Point mutations in a nanobody directed at a SnoaL-like domain protein

The target was a SnoaL-like domain-containing protein from Actinomycetes. Its binding site comprised two helical segments, neighbouring loops and a short stretch of strand, and combined nonpolar surface with several charged side chains.

Target sequence: MSEFATPRAVFQRLIDGVTARRPDGLPQLYAEDAVVVHPFAHPASRLEGREALRAHFARLETLPVEMKARNVVVHQTADPEVIVAEFEYAGRNTETGRDFVVPNVFVMRVRGGRIVESRDYAHHQAFEEAMA

Starting binder, a 123-residue nanobody (VHH): QLQLVETGGGLVKPGGSLRLSCVVSGFAIEYFNMAWVRQAPGKELEWVSTIKQLTHETYYEDSVRGRFTISTDNAKNTLYLQMSSLKPEDTAVYYCARVTRYPDSDEMIYNPWGQGTQVTVSS

A model of the two together, with the target as the first chain:
Amino acid sequence: MSEFATPRAVFQRLIDGVTARRPDGLPQLYAEDAVVVHPFAHPASRLEGREALRAHFARLETLPVEMKARNVVVHQTADPEVIVAEFEYAGRNTETGRDFVVPNVFVMRVRGGRIVESRDYAHHQAFEEAMA
Amino acid sequence: QLQLVETGGGLVKPGGSLRLSCVVSGFAIEYFNMAWVRQAPGKELEWVSTIKQLTHETYYEDSVRGRFTISTDNAKNTLYLQMSSLKPEDTAVYYCARVTRYPDSDEMIYNPWGQGTQVTVSS
Repeated sequence: MSEFATPRAVFQRLIDGVTARRPDGLPQLYAEDAVVVHPFAHPASRLEGREALRAHFARLETLPVEMKARNVVVHQTADPEVIVAEFEYAGRNTETGRDFVVPNVFVMRVRGGRIVESRDYAHHQAFEEAMA
Repeated sequence: QLQLVETGGGLVKPGGSLRLSCVVSGFAIEYFNMAWVRQAPGKELEWVSTIKQLTHETYYEDSVRGRFTISTDNAKNTLYLQMSSLKPEDTAVYYCARVTRYPDSDEMIYNPWGQGTQVTVSS
């Protein structure tokens, strides 16, 4: 009965886990067969299933960054399962000292307290510049 | 802990082809700018090619454009350089590297980088 977490609450746990650099619990925020796409990635990327997401978060944890989520605005759509979250990751590349801001928009569906699909519109050029 | 290992070099005749590989451990290459550089005997390091993984843009030094192709296999965490129409002036030690640009400098920094693989193009 995982049951009662709202889409907003699940989204908040996601960004908290990413910015705390603790990936172990993040795959469990997703349904076993969840689909996440990054439409602005080039080539566009698609992650299918919790194990693909586990690998994805493990790779992200290796990045040399310290960051926080800022300017978080969550829009509840007419579909109670679906939110649009606007936010940015802001921080510092710990290898270079570069400050960065990476804007994001996620469109996600949460059912039974778990993410079943998400379109993660990260600003990939800003991310590239942060990692440069 | 960070390790880049180049392979695939060798002796080849002019006009021949080689494919260099660079297996990376310790970081996920898919998030970084990756490059090939080379050093011919008695010469300074020369940039050859860069791939910006997050935007999938590729860049080539003028003398290799059309002959060399940079690519990656992110599942294997491996960078490649496909070289064709090789010329004697391509003779060099080839290194793979991660490219970094610090905010206080116009210089690109190659960190980390590998020990290199020798390419010799000779009759």

Residues were numbered sequentially along each chain, not by an antibody scheme. All structures and outcomes were computed, and none was measured in an assay. Each design added one mutation to the baseline, the best design up to that point, and was compared with it.

Introduced into CDR1 of the starting binder, F32M gave a lower predicted affinity. F32 had rested against a nonpolar patch formed by target L63, P64 and M131, whereas the mutant could not be placed on the target with confidence. Methionine is also hydrophobic, so the loss suggested that the shape or rigidity of the ring mattered.

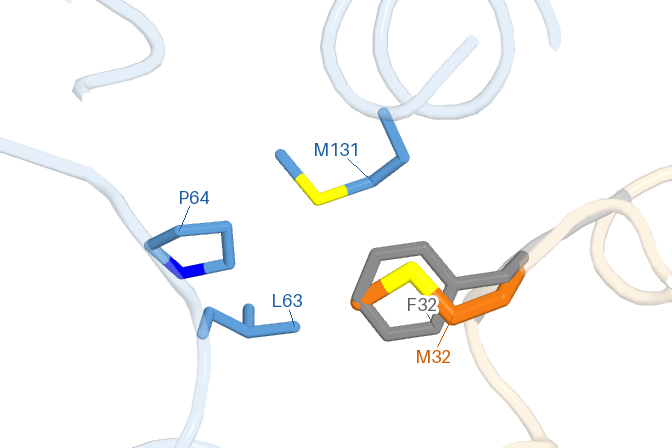
F32M beside target L63, P64 and M131, with the old side chain in gray, the new one in orange and target residues in blue. Dashes in these pictures mark polar contacts in a single prediction; some don't hold up in repeat predictions, and the text doesn't count them.

The Y31N mutation, also in CDR1, severely compromised predicted affinity. The tyrosine had touched target R59, L60, L63 and F127, bridging both helical segments. No reliable complex emerged with asparagine, which was probably too small and polar to cover this largely hydrophobic surface.

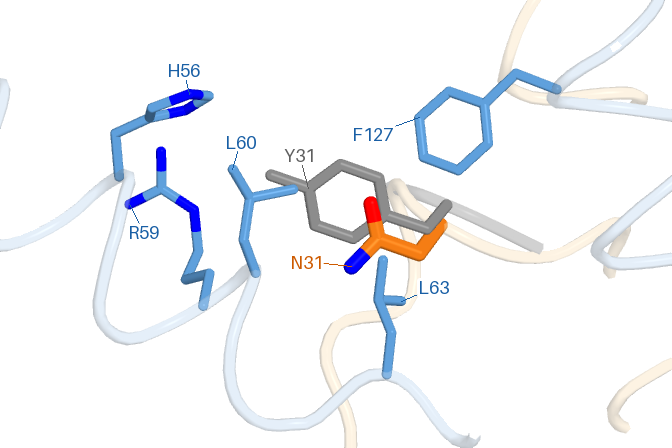
Y31N overlaid on the baseline pose, with target H56, R59, L60, L63 and F127.

Modelled affinity after K52F stood far below that of the baseline. In CDR2, K52 had lain against target E128, putting a positive charge near an acidic group. The mutant's binding mode was uncertain, but a phenyl ring would plausibly be a poor neighbour for that carboxylate.

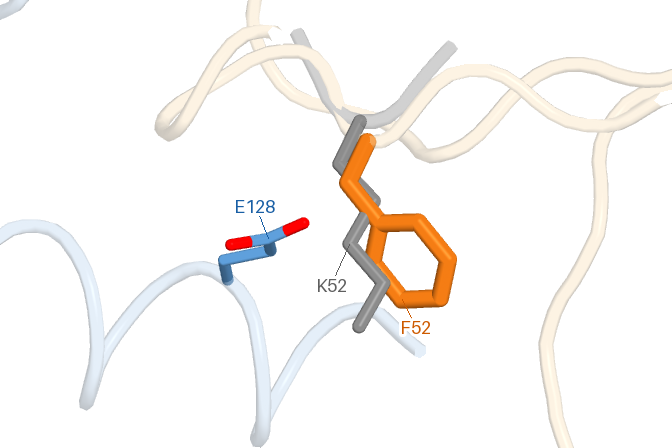
K52F beside target E128.

Swapping in F32L left the nanobody a much weaker predicted binder, with no dependable pose. Leucine is branched and nonplanar, and may have been unable to reproduce the ring's fit against target L63, P64 and M131. As with methionine, hydrophobicity alone appeared insufficient.

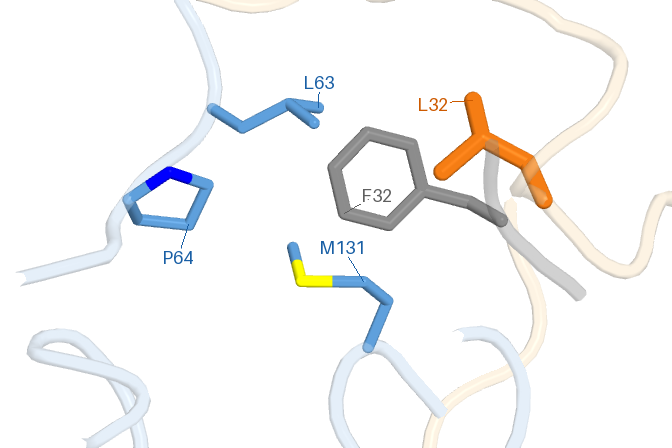
F32L with target L63, P64 and M131.

Placed in CDR1, Y31E gave a sharply reduced computed affinity. The new contacts could not be established, but the mutation replaced a ring that had lain on target L60, L63 and F127 with a charge that is costly to bury. Any attraction to nearby target R59 evidently did not compensate, and both substitutions here pointed to a need for the aromatic surface.

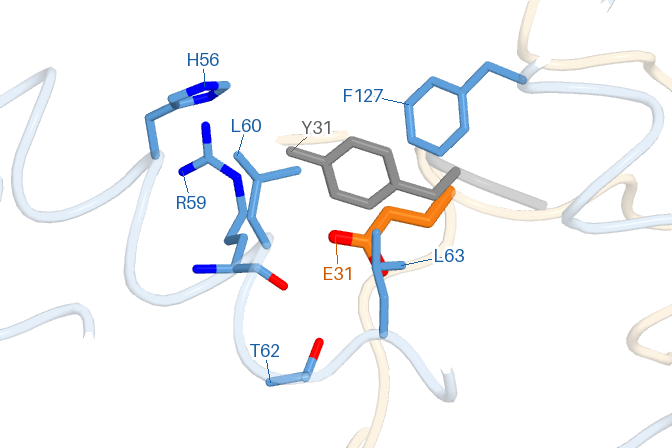
Y31E overlaid on the baseline pose, with target residues including R59, L60, L63 and F127.

The R101M mutation in CDR3 greatly weakened predicted affinity. Binder R101 had made a backbone hydrogen bond with target R98, although this brought two positive charges close together. Methionine removed the like-charge pairing, yet the design had no well-defined pose. The contacts did not explain the loss.

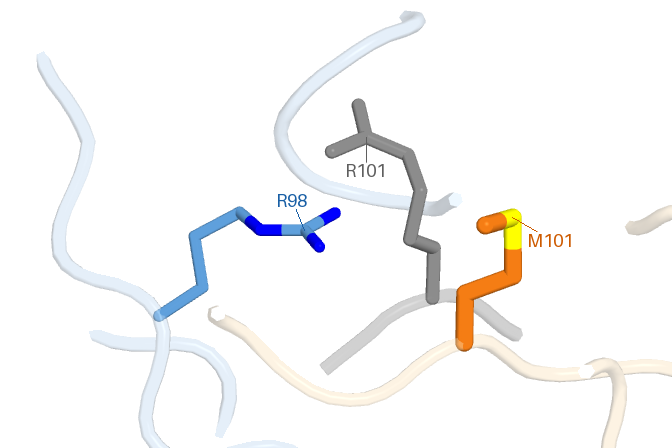
R101M beside target R98.

Predicted affinity after T55F fell far short of the baseline. This CDR2 threonine had sat against target Q125 and E128, two polar helix residues. The mutant was not reliably positioned, and its bulky nonpolar ring may have suited neither the space nor the chemistry there.

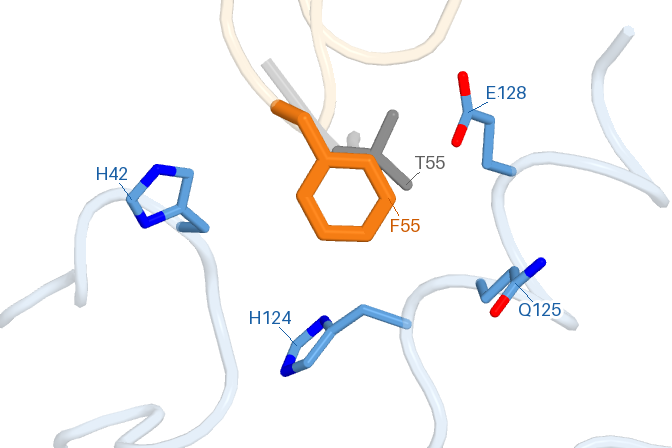
T55F with target H42, H124, Q125 and E128.

Substituting T55N also produced a much weaker binder in the predictions, and no trustworthy contacts replaced those with target Q125 and E128. Asparagine is polar and modest in size, so bulk and hydrophobicity could not account for both results at this position. The compact, beta-branched shape of threonine or its hydroxyl may have been what counted.

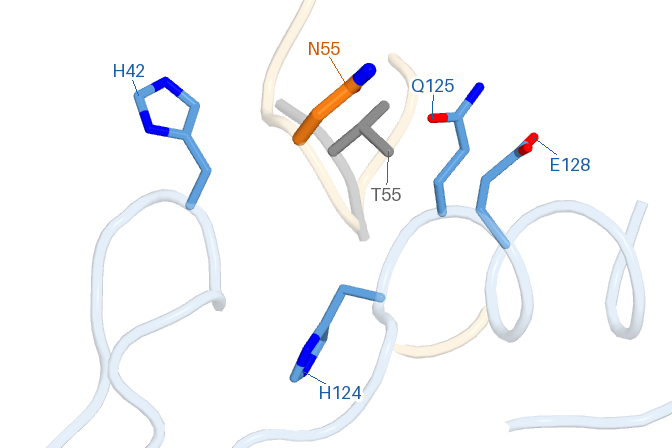
T55N overlaid on the baseline pose, with target H42, H124, Q125 and E128.

Introduced into CDR3, R101Q gave a heavily compromised modelled affinity and an uncertain complex. Polar and nonpolar neutral replacements had thus both ranked far below arginine, despite its proximity to target R98. Arginine may have supported the loop conformation behind the backbone hydrogen bond, although the contacts did not show this.

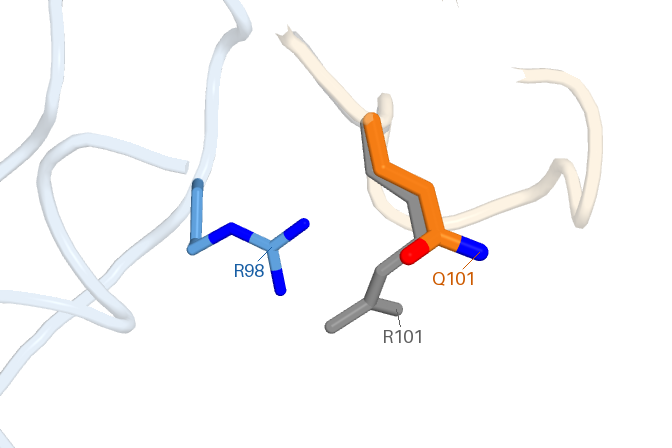
R101Q beside target R98.

The T100L mutation boosted predicted affinity for the target, and this design became the baseline. The CDR3 residue touched target T96 both before and after the change, so no new partner accounted for the gain. The larger, nonpolar leucine may simply have covered that surface more fully.

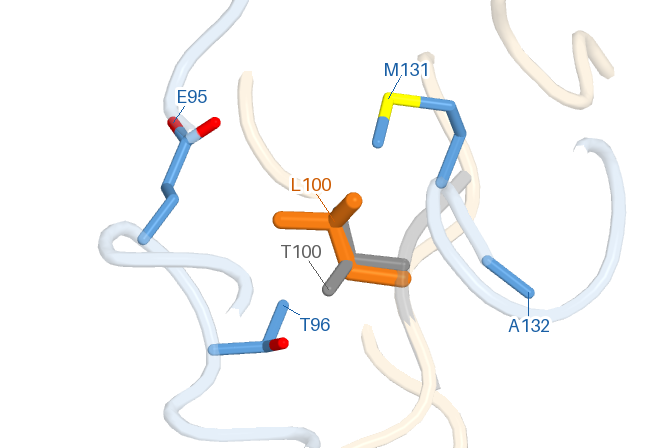
T100L with target E95, T96, M131 and A132.

Computed affinity after N33D stood far below that of the T100L baseline. In CDR1, N33 had formed a hydrogen bond with target E128, while the mutant lacked a credible pose. Aspartate has nearly the same shape but exchanges a hydrogen-bond donor for a negative charge, which probably turned attraction into repulsion.

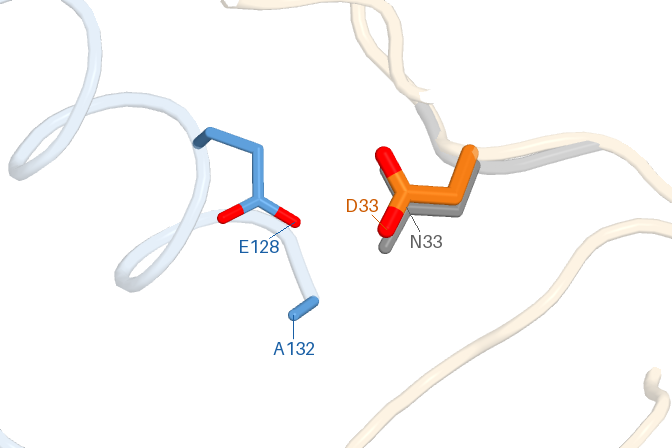
N33D overlaid on the baseline pose, with target E128 and A132.

Swapping in Y102W left a binder expected to be much weaker. The CDR3 tyrosine had leaned on target T96, and the tryptophan's contacts could not be assigned. Aromatic character alone seemed inadequate, perhaps because the larger indole fitted poorly or because the hydroxyl was lost.

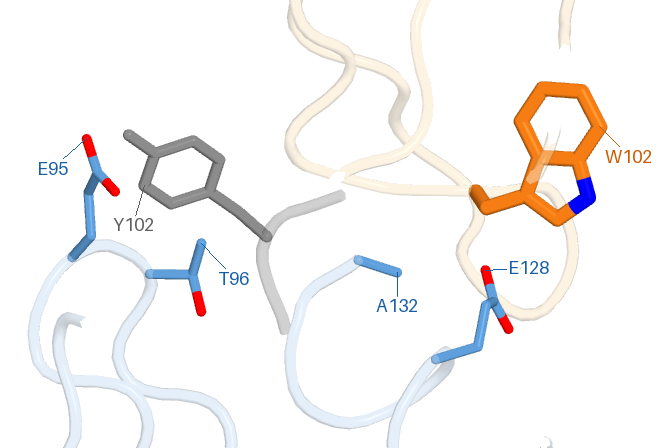
Y102W overlaid on the baseline pose, with target E95, T96, E128 and A132.

Reintroduced on the T100L background, F32L again gave a greatly diminished predicted affinity and no reliable placement. In this baseline F32 had contacted only target M131. Its shorter list of partners apparently made the ring no easier to replace.

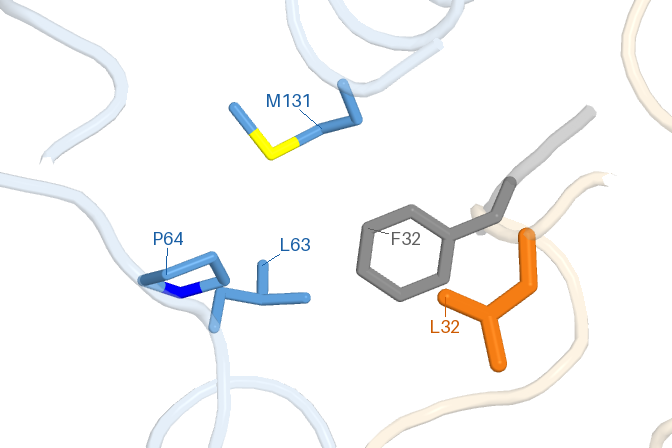
F32L shown with target L63, P64 and M131.

The L54H mutation in CDR2 strongly impaired modelled affinity. L54 had nestled against target F127, E128 and M131 along one helix. The mutant's interface was unresolved, but a polar imidazole was probably a poor match for the phenylalanine and methionine.

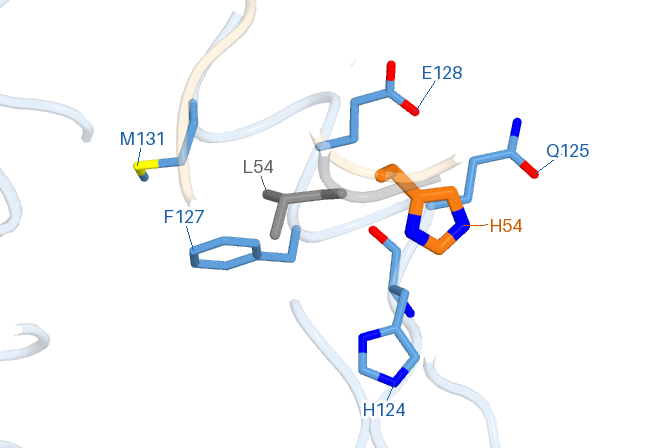
L54H with target H124, Q125, F127, E128 and M131.

Predicted affinity after L54A likewise lay far below the baseline, with the binding geometry in doubt. A methyl group was unlikely to span target F127, E128 and M131 as leucine had. Together, the two substitutions suggested that this position required both bulk and nonpolar character.

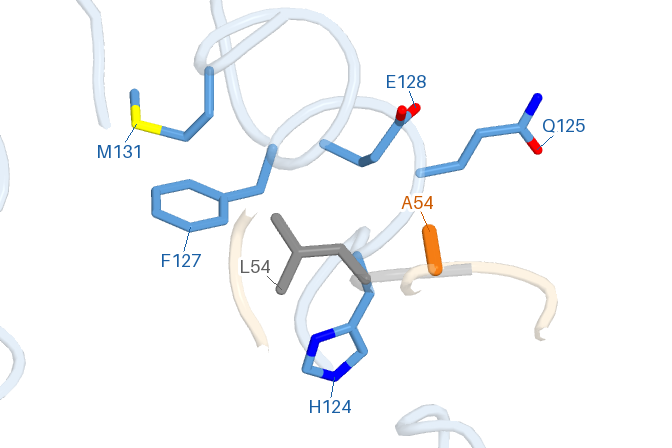
L54A with target H124, Q125, F127, E128 and M131.

Substituting P103K in CDR3 made the nanobody a stronger predicted binder, and the mutation joined T100L in the baseline. Proline had touched target T96, G97 and R98. Lysine kept the latter two contacts and formed a hydrogen bond between its backbone and that of target T96, while binder L100 gained a contact with target A132. Because proline has no backbone NH and restricts loop geometry, the benefit may have come from the main chain more than from the added charge.

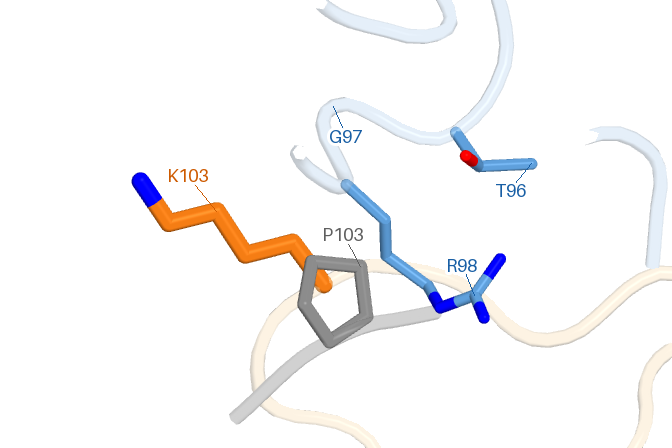
P103K with target T96, G97 and R98.

Introduced into CDR2, H56G gave an improved computed affinity and was carried forward with T100L and P103K. Binder H56 had pressed against target H42 and P43, whereas glycine only grazed H42. A gain with less contact suggested that the histidine had been awkwardly accommodated, or that glycine let the loop settle more favorably.

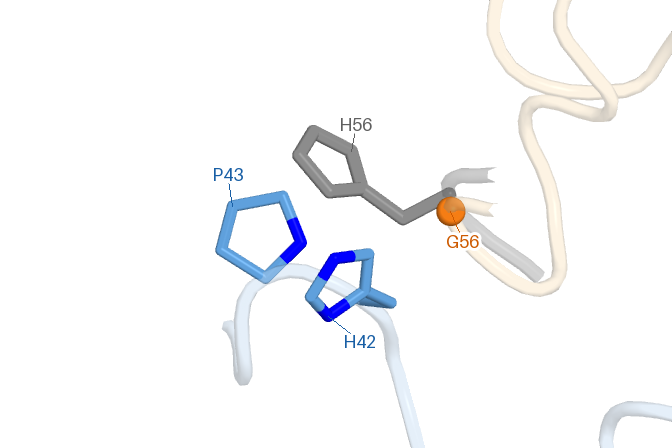
H56G with target H42 and P43.

The E30W mutation in CDR1 cut predicted affinity sharply. E30 had formed a salt bridge with target R59, and the mutant yielded no convincing complex. Tryptophan can stack against arginine but cannot form an ion pair, and loss of that pairing was a likely cause.

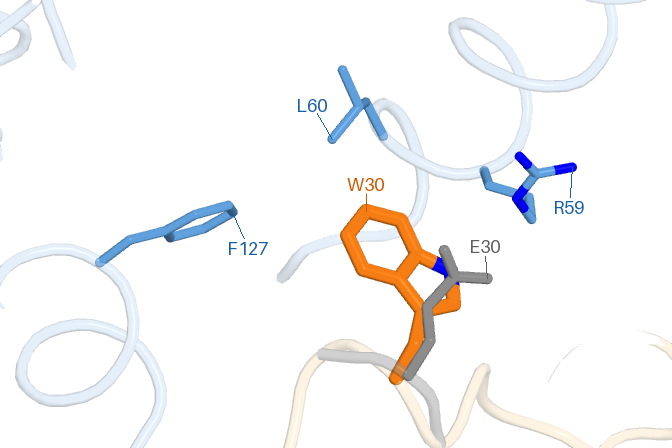
E30W overlaid on the baseline pose, with target R59, L60 and F127.

The best design overall combined H56G, T100L and P103K. It ranked far above the starting binder, and its interface was predicted with confidence.

Final sequence: QLQLVETGGGLVKPGGSLRLSCVVSGFAIEYFNMAWVRQAPGKELEWVSTIKQLTGETYYEDSVRGRFTISTDNAKNTLYLQMSSLKPEDTAVYYCARVLRYKDSDEMIYNPWGQGTQVTVSS

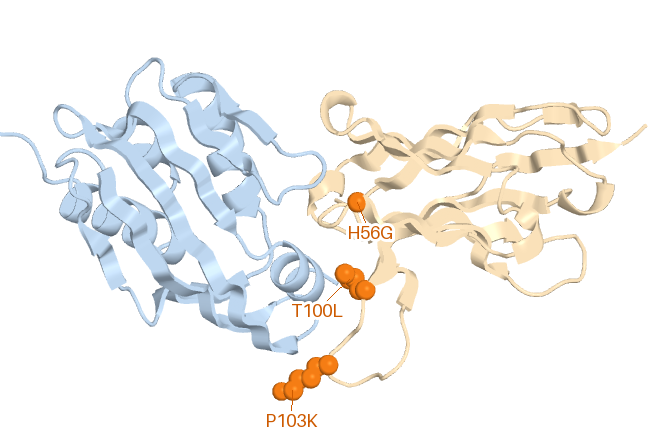
The whole final complex, with the target in pale blue, the binder in pale orange and the changes H56G, T100L and P103K as orange spheres.

Taken together, the predictions favored a nonpolar core in which binder Y31 and F32 laid aromatic rings over target L60, L63, P64, F127 and M131, and binder L54 covered the helix bearing F127 and M131. Around that core they favored complementary polar groups: an acid at binder position 30 for target R59, and a hydrogen-bond donor at 33, lysine at 52 and threonine at 55 around target E128. Binder R98 also formed a salt bridge with target E95, but was never varied.

In CDR3, the preferred residues were leucine at 100, which in the final design touched target E95, T96 and A132, arginine at 101, tyrosine at 102, and lysine at 103, with its backbone bonded to target T96. Glycine was preferred to histidine at binder position 56. The predictions argued against removing the rings at binder positions 31 and 32, shrinking L54 or making it polar, placing an acid or a phenyl ring beside target E128, and introducing tryptophan at 30 or 102. They also argued against neutralizing binder R101 merely because it lay near a like charge.